# Mutations in a minibinder against a DUF721 domain-containing protein

The target was a DUF721 domain-containing protein from Anaplasmataceae.

Target sequence: MSRFVTKHGYKSVNSVVESFVLKHCNLWSISKIEVRLFLNWRSIVGSTIADMASPDRVVFTGNNSGALCLQVKNGGYAMFLQYAIPGMIEKISVYFGFKAIHSIKIRQ

Starting binder sequence: QNEEKKEKLKEMIILFYKMLYILAALKEMREASGSSEEAKELDDLIRVVSKFATRMRKKIESQ

Backbone model:
Amino acid sequence: MSRFVTKHGYKSVNSVVESFVLKHCNLWSISKIEVRLFLNWRSIVGSTIADMASPDRVVFTGNNSGALCLQVKNGGYAMFLQYAIPGMIEKISVYFGFKAIHSIKIRQ
Amino acid sequence: QNEEKKEKLKEMIILFYKMLYILAALKEMREASGSSEEAKELDDLIRVVSKFATRMRKKIESQ
């Protein structure tokens, strides 16, 4: 059936922290989508975007879909990030296997 | 039951801060060794864990 996990021979500090946080996230009312998205942000969207913006919060509107709020690291990036929104949503959707984020808001 | 859950959250916050201390030490070691990409990943990780810890602390204090 699924054998994709057995192909990974490397474990990172990131993966250990993610497993720990996911194990306990029910205690603090933080969604698993937020945990996975935020802890894997750079690998999902790439270093260029991750150097420009960090995820701040996801507001869920039902149907396992949310609006992602991004915090811009420099105001000069806002217009570029606005153009990058469709690409970011696609990369996030590929990562989750469904459209976990339907919209992105850029905040300074 | 509410107080028991609140006490577990406080314990988790302490564990998160201990984890942040270790992550910060790892980041400094990676920077010293010239591993800038791994240092960036650790910095991202520190920011996210800090954000989650802060949300938990504020949620407890608001009750």

All structures and binding outcomes described here were computed predictions, not laboratory measurements.

## Round 1: F52N

The F52N mutant was predicted to bind far more weakly than the starting design and was dropped. F52, on the binder's second helix, had nestled among the target's V21, I30, V35 and F38. Asparagine is smaller and polar, and probably could not replace an aromatic ring in such nonpolar surroundings. The mutant could not be placed reliably on the target, so its own contacts remained unknown.

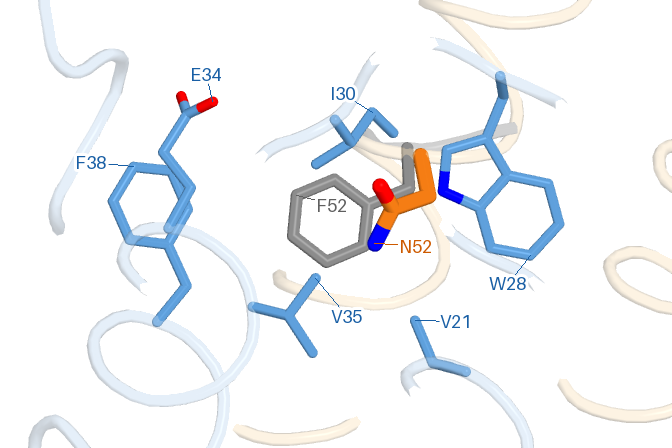
F52N, with the variant laid onto the earlier pose, showing the old side chain in gray, the new one in orange and target residues including V21, I30, V35 and F38 in blue. The close-ups each come from a single predicted structure, whose polar contacts are dashed; only those that persist from model to model count as bonds in the text.

## Round 2: K59E

K59E was predicted to boost binding, and the mutant became the best design so far. Near the end of the second helix, the lysine had formed a hydrogen bond with S29 in a target loop. Glutamate kept that bond, added one to the S29 backbone and rested against the target's W28 and S29. A closer fit to the loop may have accounted for the gain in this sequence context.

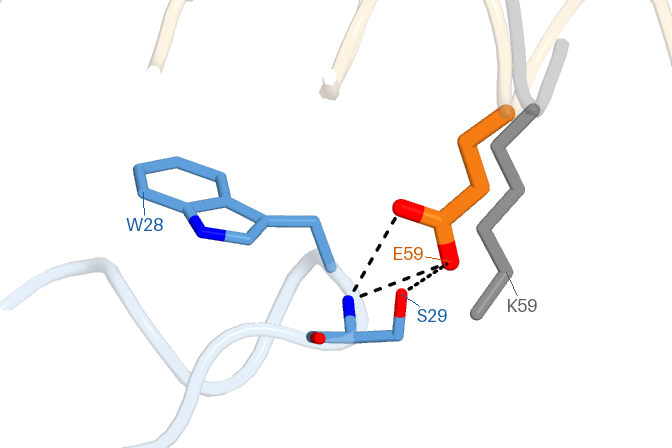
K59E beside target residues W28 and S29.

## Round 3: D44Q+K51L

D44Q+K51L left predicted affinity about the same and was not kept. Both mutations removed salt bridges from the second helix. Binder D44 had paired with target R42, whereas glutamine bonded to the backbone of target A50. Leucine at binder position 51 still lay against the target's F38 and D56 but could not pair with the aspartate's charge. Either these salt bridges contributed little, as is common near solvent, or the changes offset each other.

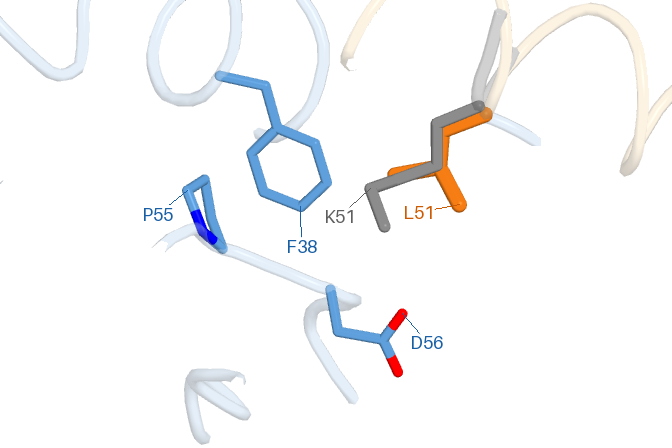
K51L with target residues F38, P55 and D56.

## Round 4: L26A

L26A was expected to hurt binding, so the leucine stayed. On the first helix, L26 had only grazed the target's V13, and alanine made no lasting contact. So marginal an interaction did not readily explain the result. The leucine may instead have supported the binder's own fold.

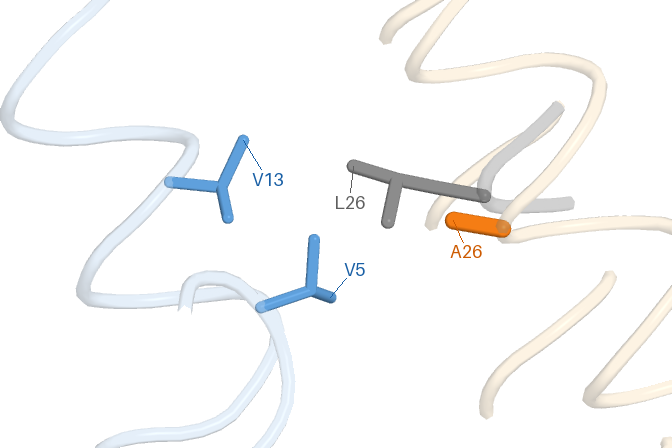
L26A near target residues V5 and V13.

## Round 5: F16I+L42Y

The predicted effect of F16I+L42Y was roughly neutral, and the pair was set aside. On the first helix, isoleucine preserved the contacts of F16 with the target's F20 and W28 but lost target V21. On the second, L42 had scarcely reached target V13, while tyrosine lay against both V13 and Y10. Other binder residues also gained contact with target Y10, but binder E59 lost part of its hold on the target loop. Gains in one region may have balanced losses in another.

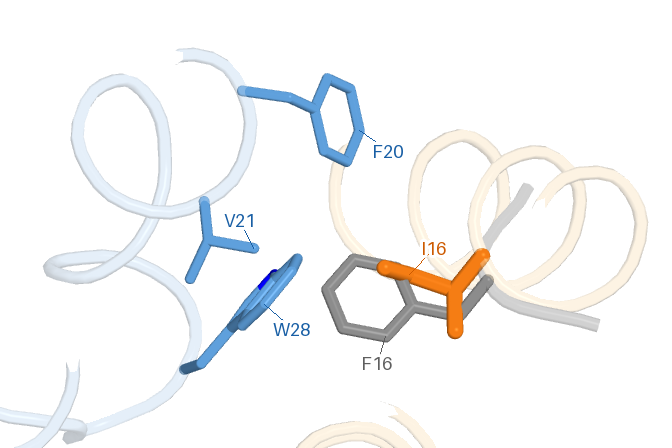
F16I with target residues F20, V21 and W28.

## Round 6: L45A

Predicted affinity was lower with L45A, and the mutation was discarded. From the middle of the second helix, leucine had reached V13, N14 and V17 on a target helix. Alanine merely brushed N14, which suggested that a methyl group was too short to span the gap.

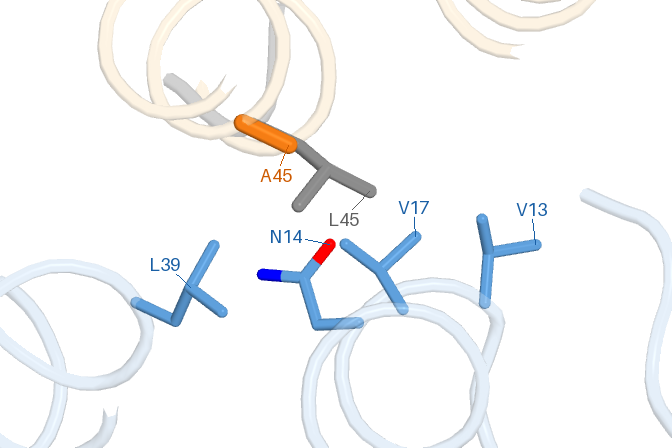
L45A facing target residues V13, N14, V17 and L39.

## Round 7: V48L

V48L was predicted to diminish binding greatly and went no further. Valine and leucine at this second-helix position both touched the target's F38 and L39. Around the leucine, however, binder K40, L45 and K51 lost their packing against target R42, N14 and F38, respectively. The larger side chain probably acted as a wedge where the two proteins lay close together.

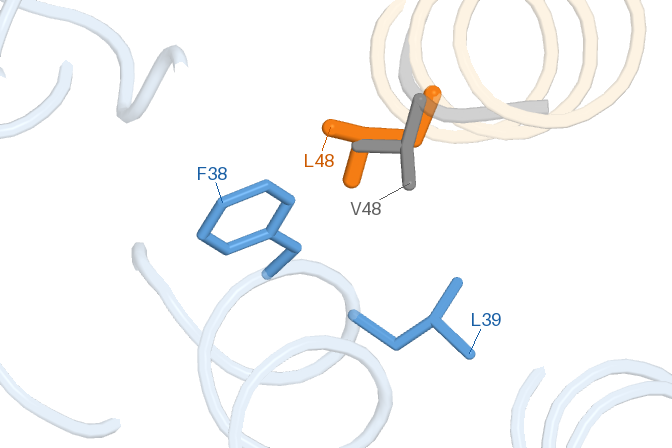
V48L against target residues F38 and L39.

## Round 8: L45M

The L45M mutant was predicted to bind about as tightly as the best design so far, which kept its leucine. Methionine met the same target residues, V13, N14 and V17. Set beside L45A, this suggested that reach mattered more here than the exact shape of the side chain.

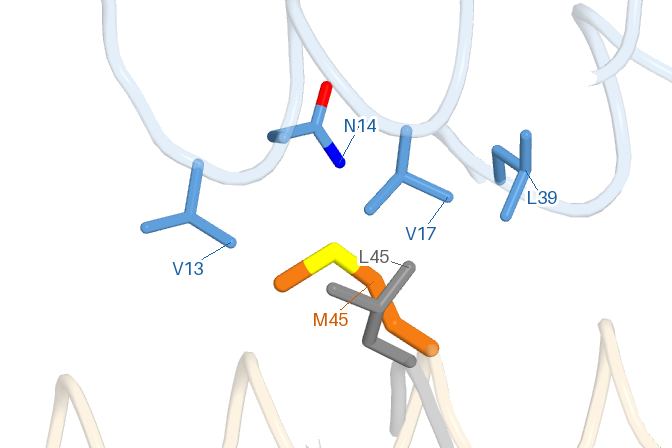
L45M with target residues V13, N14, V17 and L39.

## Round 9: V48A

Predicted affinity was higher with V48A, which joined K59E in the best design so far. Alanine still touched the target's F38 but no longer reached L39. Binder L45 took up target L39 while leaving V17, and binder D44 and R47 settled against target R42 and K73, respectively, although binder K51 lost contact with target F38. With alanine ahead of valine and leucine far behind, position 48 appeared to reward a small side chain that let the surrounding surfaces meet.

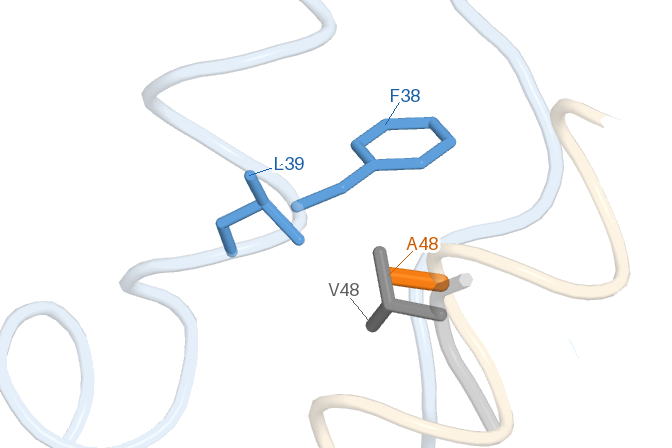
V48A against target residues F38 and L39.

## Round 10: M12K+R55L

M12K+R55L made little difference to predicted binding and was not carried forward. On the first helix, M12 had contacted the target's F20, H24 and W28, while lysine lay against L27 and W28. On the second, replacing R55 with leucine removed a salt bridge to target E34, preserved contact with target I30 and added packing against target R57. The binder also shifted, rearranging the contacts of its first helix, so the effects of the individual mutations could not be separated.

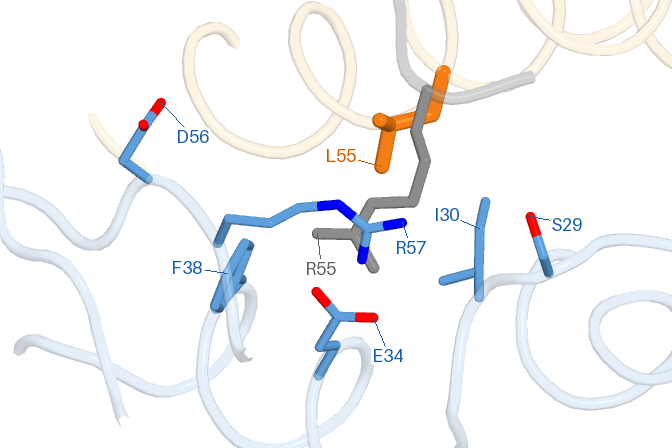
R55L among target residues including I30, E34 and R57.

## Round 11: F16Q

The predicted effect of F16Q was negative, and phenylalanine was retained. Its ring had touched the target's F20, V21 and W28, of which glutamine kept only W28. Binder E59 also lost its hydrogen bond to the backbone of target S29. Since isoleucine had been tolerated, albeit alongside L42Y, position 16 seemed to need nonpolar character more than an aromatic ring.

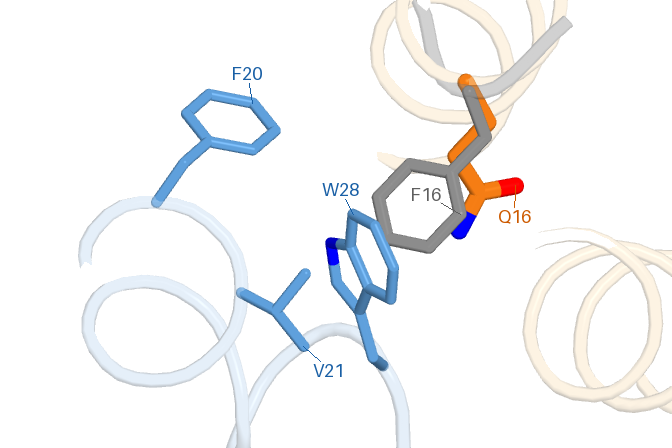
F16Q with target residues F20, V21 and W28.

## Round 12: M12V+L45Q

With M12V+L45Q, predicted affinity was essentially unchanged, and neither mutation was adopted. Valine kept the methionine's contacts with target H24 and W28 but lost F20. Glutamine kept the leucine's contacts with target N14 and L39 but lost V13, while binder L23 gained contact with target V17. In this pairing at least, position 45 accepted a polar residue, plausibly because it was long enough to reach the target.

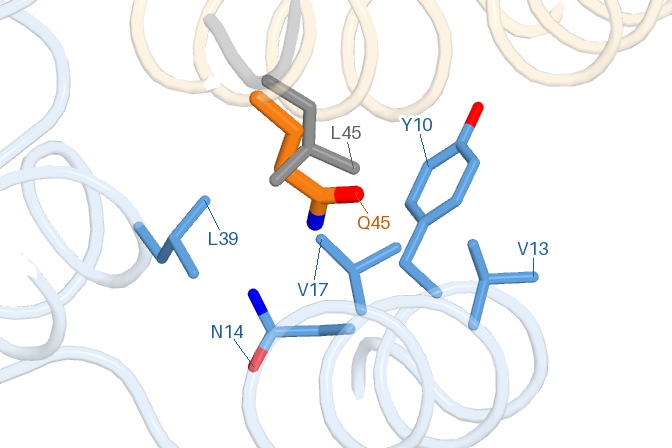
L45Q near target residues Y10, V13, N14, V17 and L39.

## Round 13: M12Q+E41N

The M12Q+E41N mutant was predicted to bind more tightly and became the best design so far. Glutamine stayed against target W28, gave up F20 and H24, and formed a hydrogen bond to the backbone of target L27, a role well suited to an amide. Along the first helix, binder E11, L15 and K18 gained contacts with target L27, H24 and F20, respectively. In exchange, binder L9 left target L27, and binder F16 left target F20 and V21.

On the second helix, E41 had only skimmed target R42, whereas asparagine rested against target Y10. Similar first-helix changes had brought no net gain in round 10, so the new hydrogen bond or the Y10 contact may have made the difference. Neither mutation was tested alone.

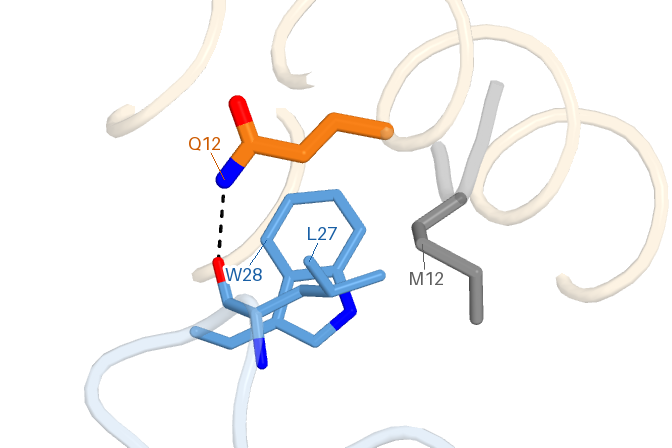
M12Q beside target residues L27 and W28, with the old binder laid onto the new pose.

## Round 14: L15F+R55K

L15F+R55K was predicted to diminish binding, and both mutations were dropped. On the first helix, L15 had touched the target's F20 and H24, but phenylalanine touched only F20. Lysine preserved the salt bridge from binder position 55 to target E34, yet lacked arginine's hydrogen bond to the target S29 backbone and its packing against target I30 and R57. Binder Q12 also lost its backbone hydrogen bond. Either mutation could have been responsible, and the neutral result with R55L in round 10 cautioned against blaming the loss of arginine alone.

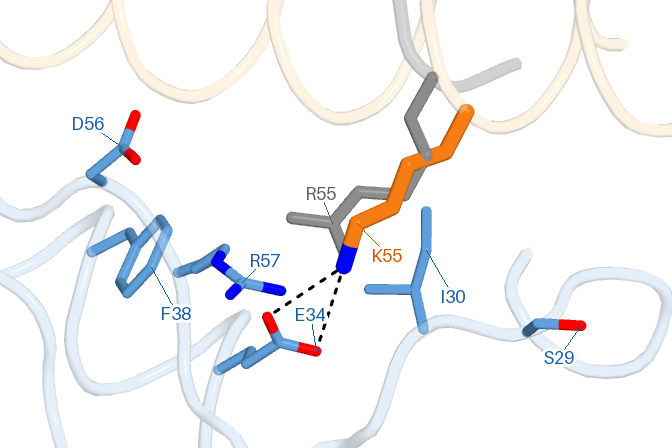
R55K among target residues including S29, I30, E34 and R57.

## Round 15: Y21G

Y21G was expected neither to help nor to hurt appreciably and was not kept. Neither tyrosine nor glycine at this first-helix position made a persistent contact with the target. The binder nevertheless moved, bringing its L9 against target L27 and W28 while its K8, E11 and Q12 lost their interactions with L27. The first helix appeared to have alternative placements of similar merit.

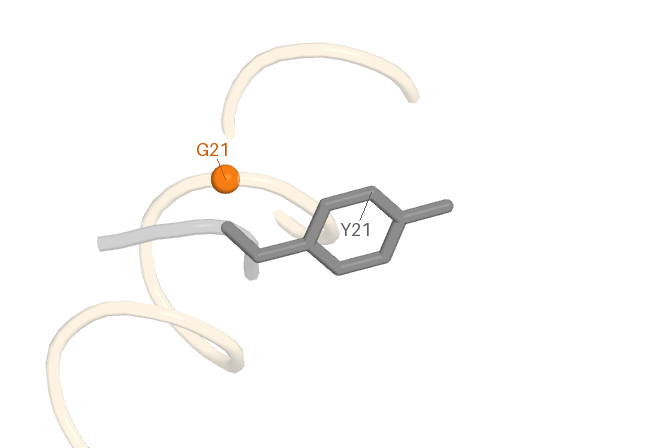
Y21G, with the old binder laid onto the new pose and no target residue near enough to be drawn.

## Round 16: E28L+N41Y

Predicted binding held about level with E28L+N41Y, and the best design so far stood. Position 28, on the binder's first helix, did not consistently engage the target with either side chain. Tyrosine at binder position 41 kept the asparagine's contact with target Y10 and added target R42, but the wider contact brought no evident benefit in this pair.

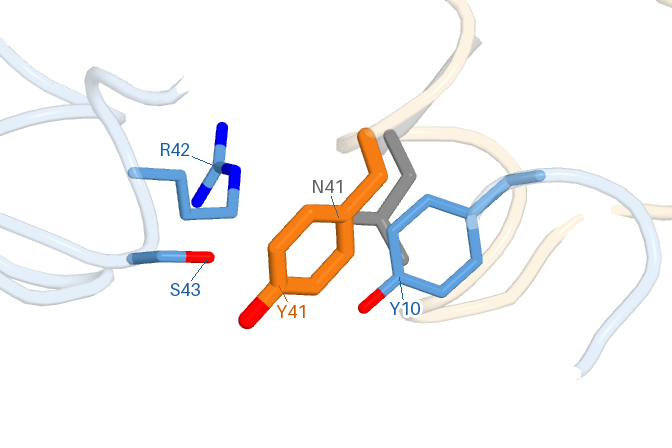
N41Y with target residues Y10, R42 and S43.

## Round 17: E59K

E59K, a return to the starting residue, left predicted affinity about the same, so glutamate stayed. Lysine maintained contact with target W28 and a hydrogen bond to target S29, although binder residues 55 and 59 both lost their bonds to the S29 backbone. Meanwhile, binder L15 gained contact with target W28, and binder F52 with target V21. Glutamate's advantage in round 2 thus seemed to depend on the rest of the interface, perhaps because lysine could now reach W28 as well.

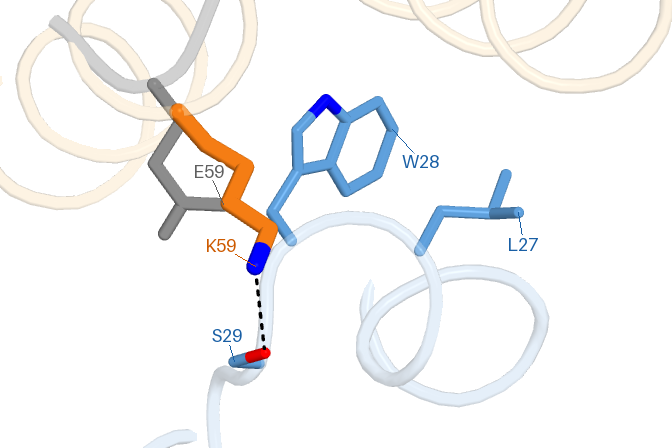
E59K beside target residues L27, W28 and S29.

## The resulting design: M12Q+E41N+V48A+K59E

The best design overall came from round 13 and was predicted to bind far more tightly than the starting design, through a confidently modelled interface.

Final binder sequence: QNEEKKEKLKEQIILFYKMLYILAALKEMREASGSSEEAKNLDDLIRAVSKFATRMRKEIESQ

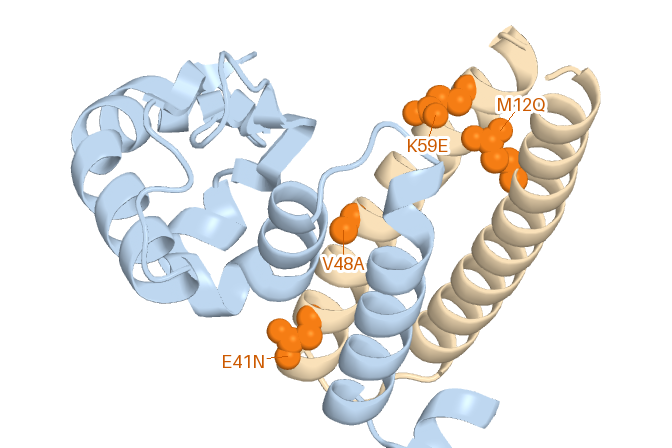
The whole final complex, with the target in pale blue, the binder in pale orange and the side chains of M12Q, E41N, V48A and K59E as orange spheres.

## What the predictions favored for this target

The predictions favored a second helix with side chains sized to the target's surface. Binder F52 supplied a large hydrophobic group against target I30, V35, F38 and L39. Binder position 48 did best with a small alanine facing target F38, while position 45 needed the reach of leucine, methionine or possibly glutamine toward target N14.

On the first helix, binder L15, M19 and I22 covered target F20. A nonpolar residue at binder position 16 and leucine at 26 were preferred when tested, although neither was prominent in the final interface. Amides at binder positions 12 and 41 were favored as a pair, with Q12 meeting the target's L27 backbone and W28, and N41 meeting target Y10.

The charged positions were more forgiving. Binder E59 engaged target W28 and S29, but lysine served about equally well in the final context. The salt bridges of binder D44, K51 and R55 could be given up in paired mutations with little net change.

The changes to avoid, by these predictions, were above all a small polar residue at binder position 52 and added bulk at 48, followed by alanine at 26 or 45, glutamine at 16, and the combination L15F+R55K.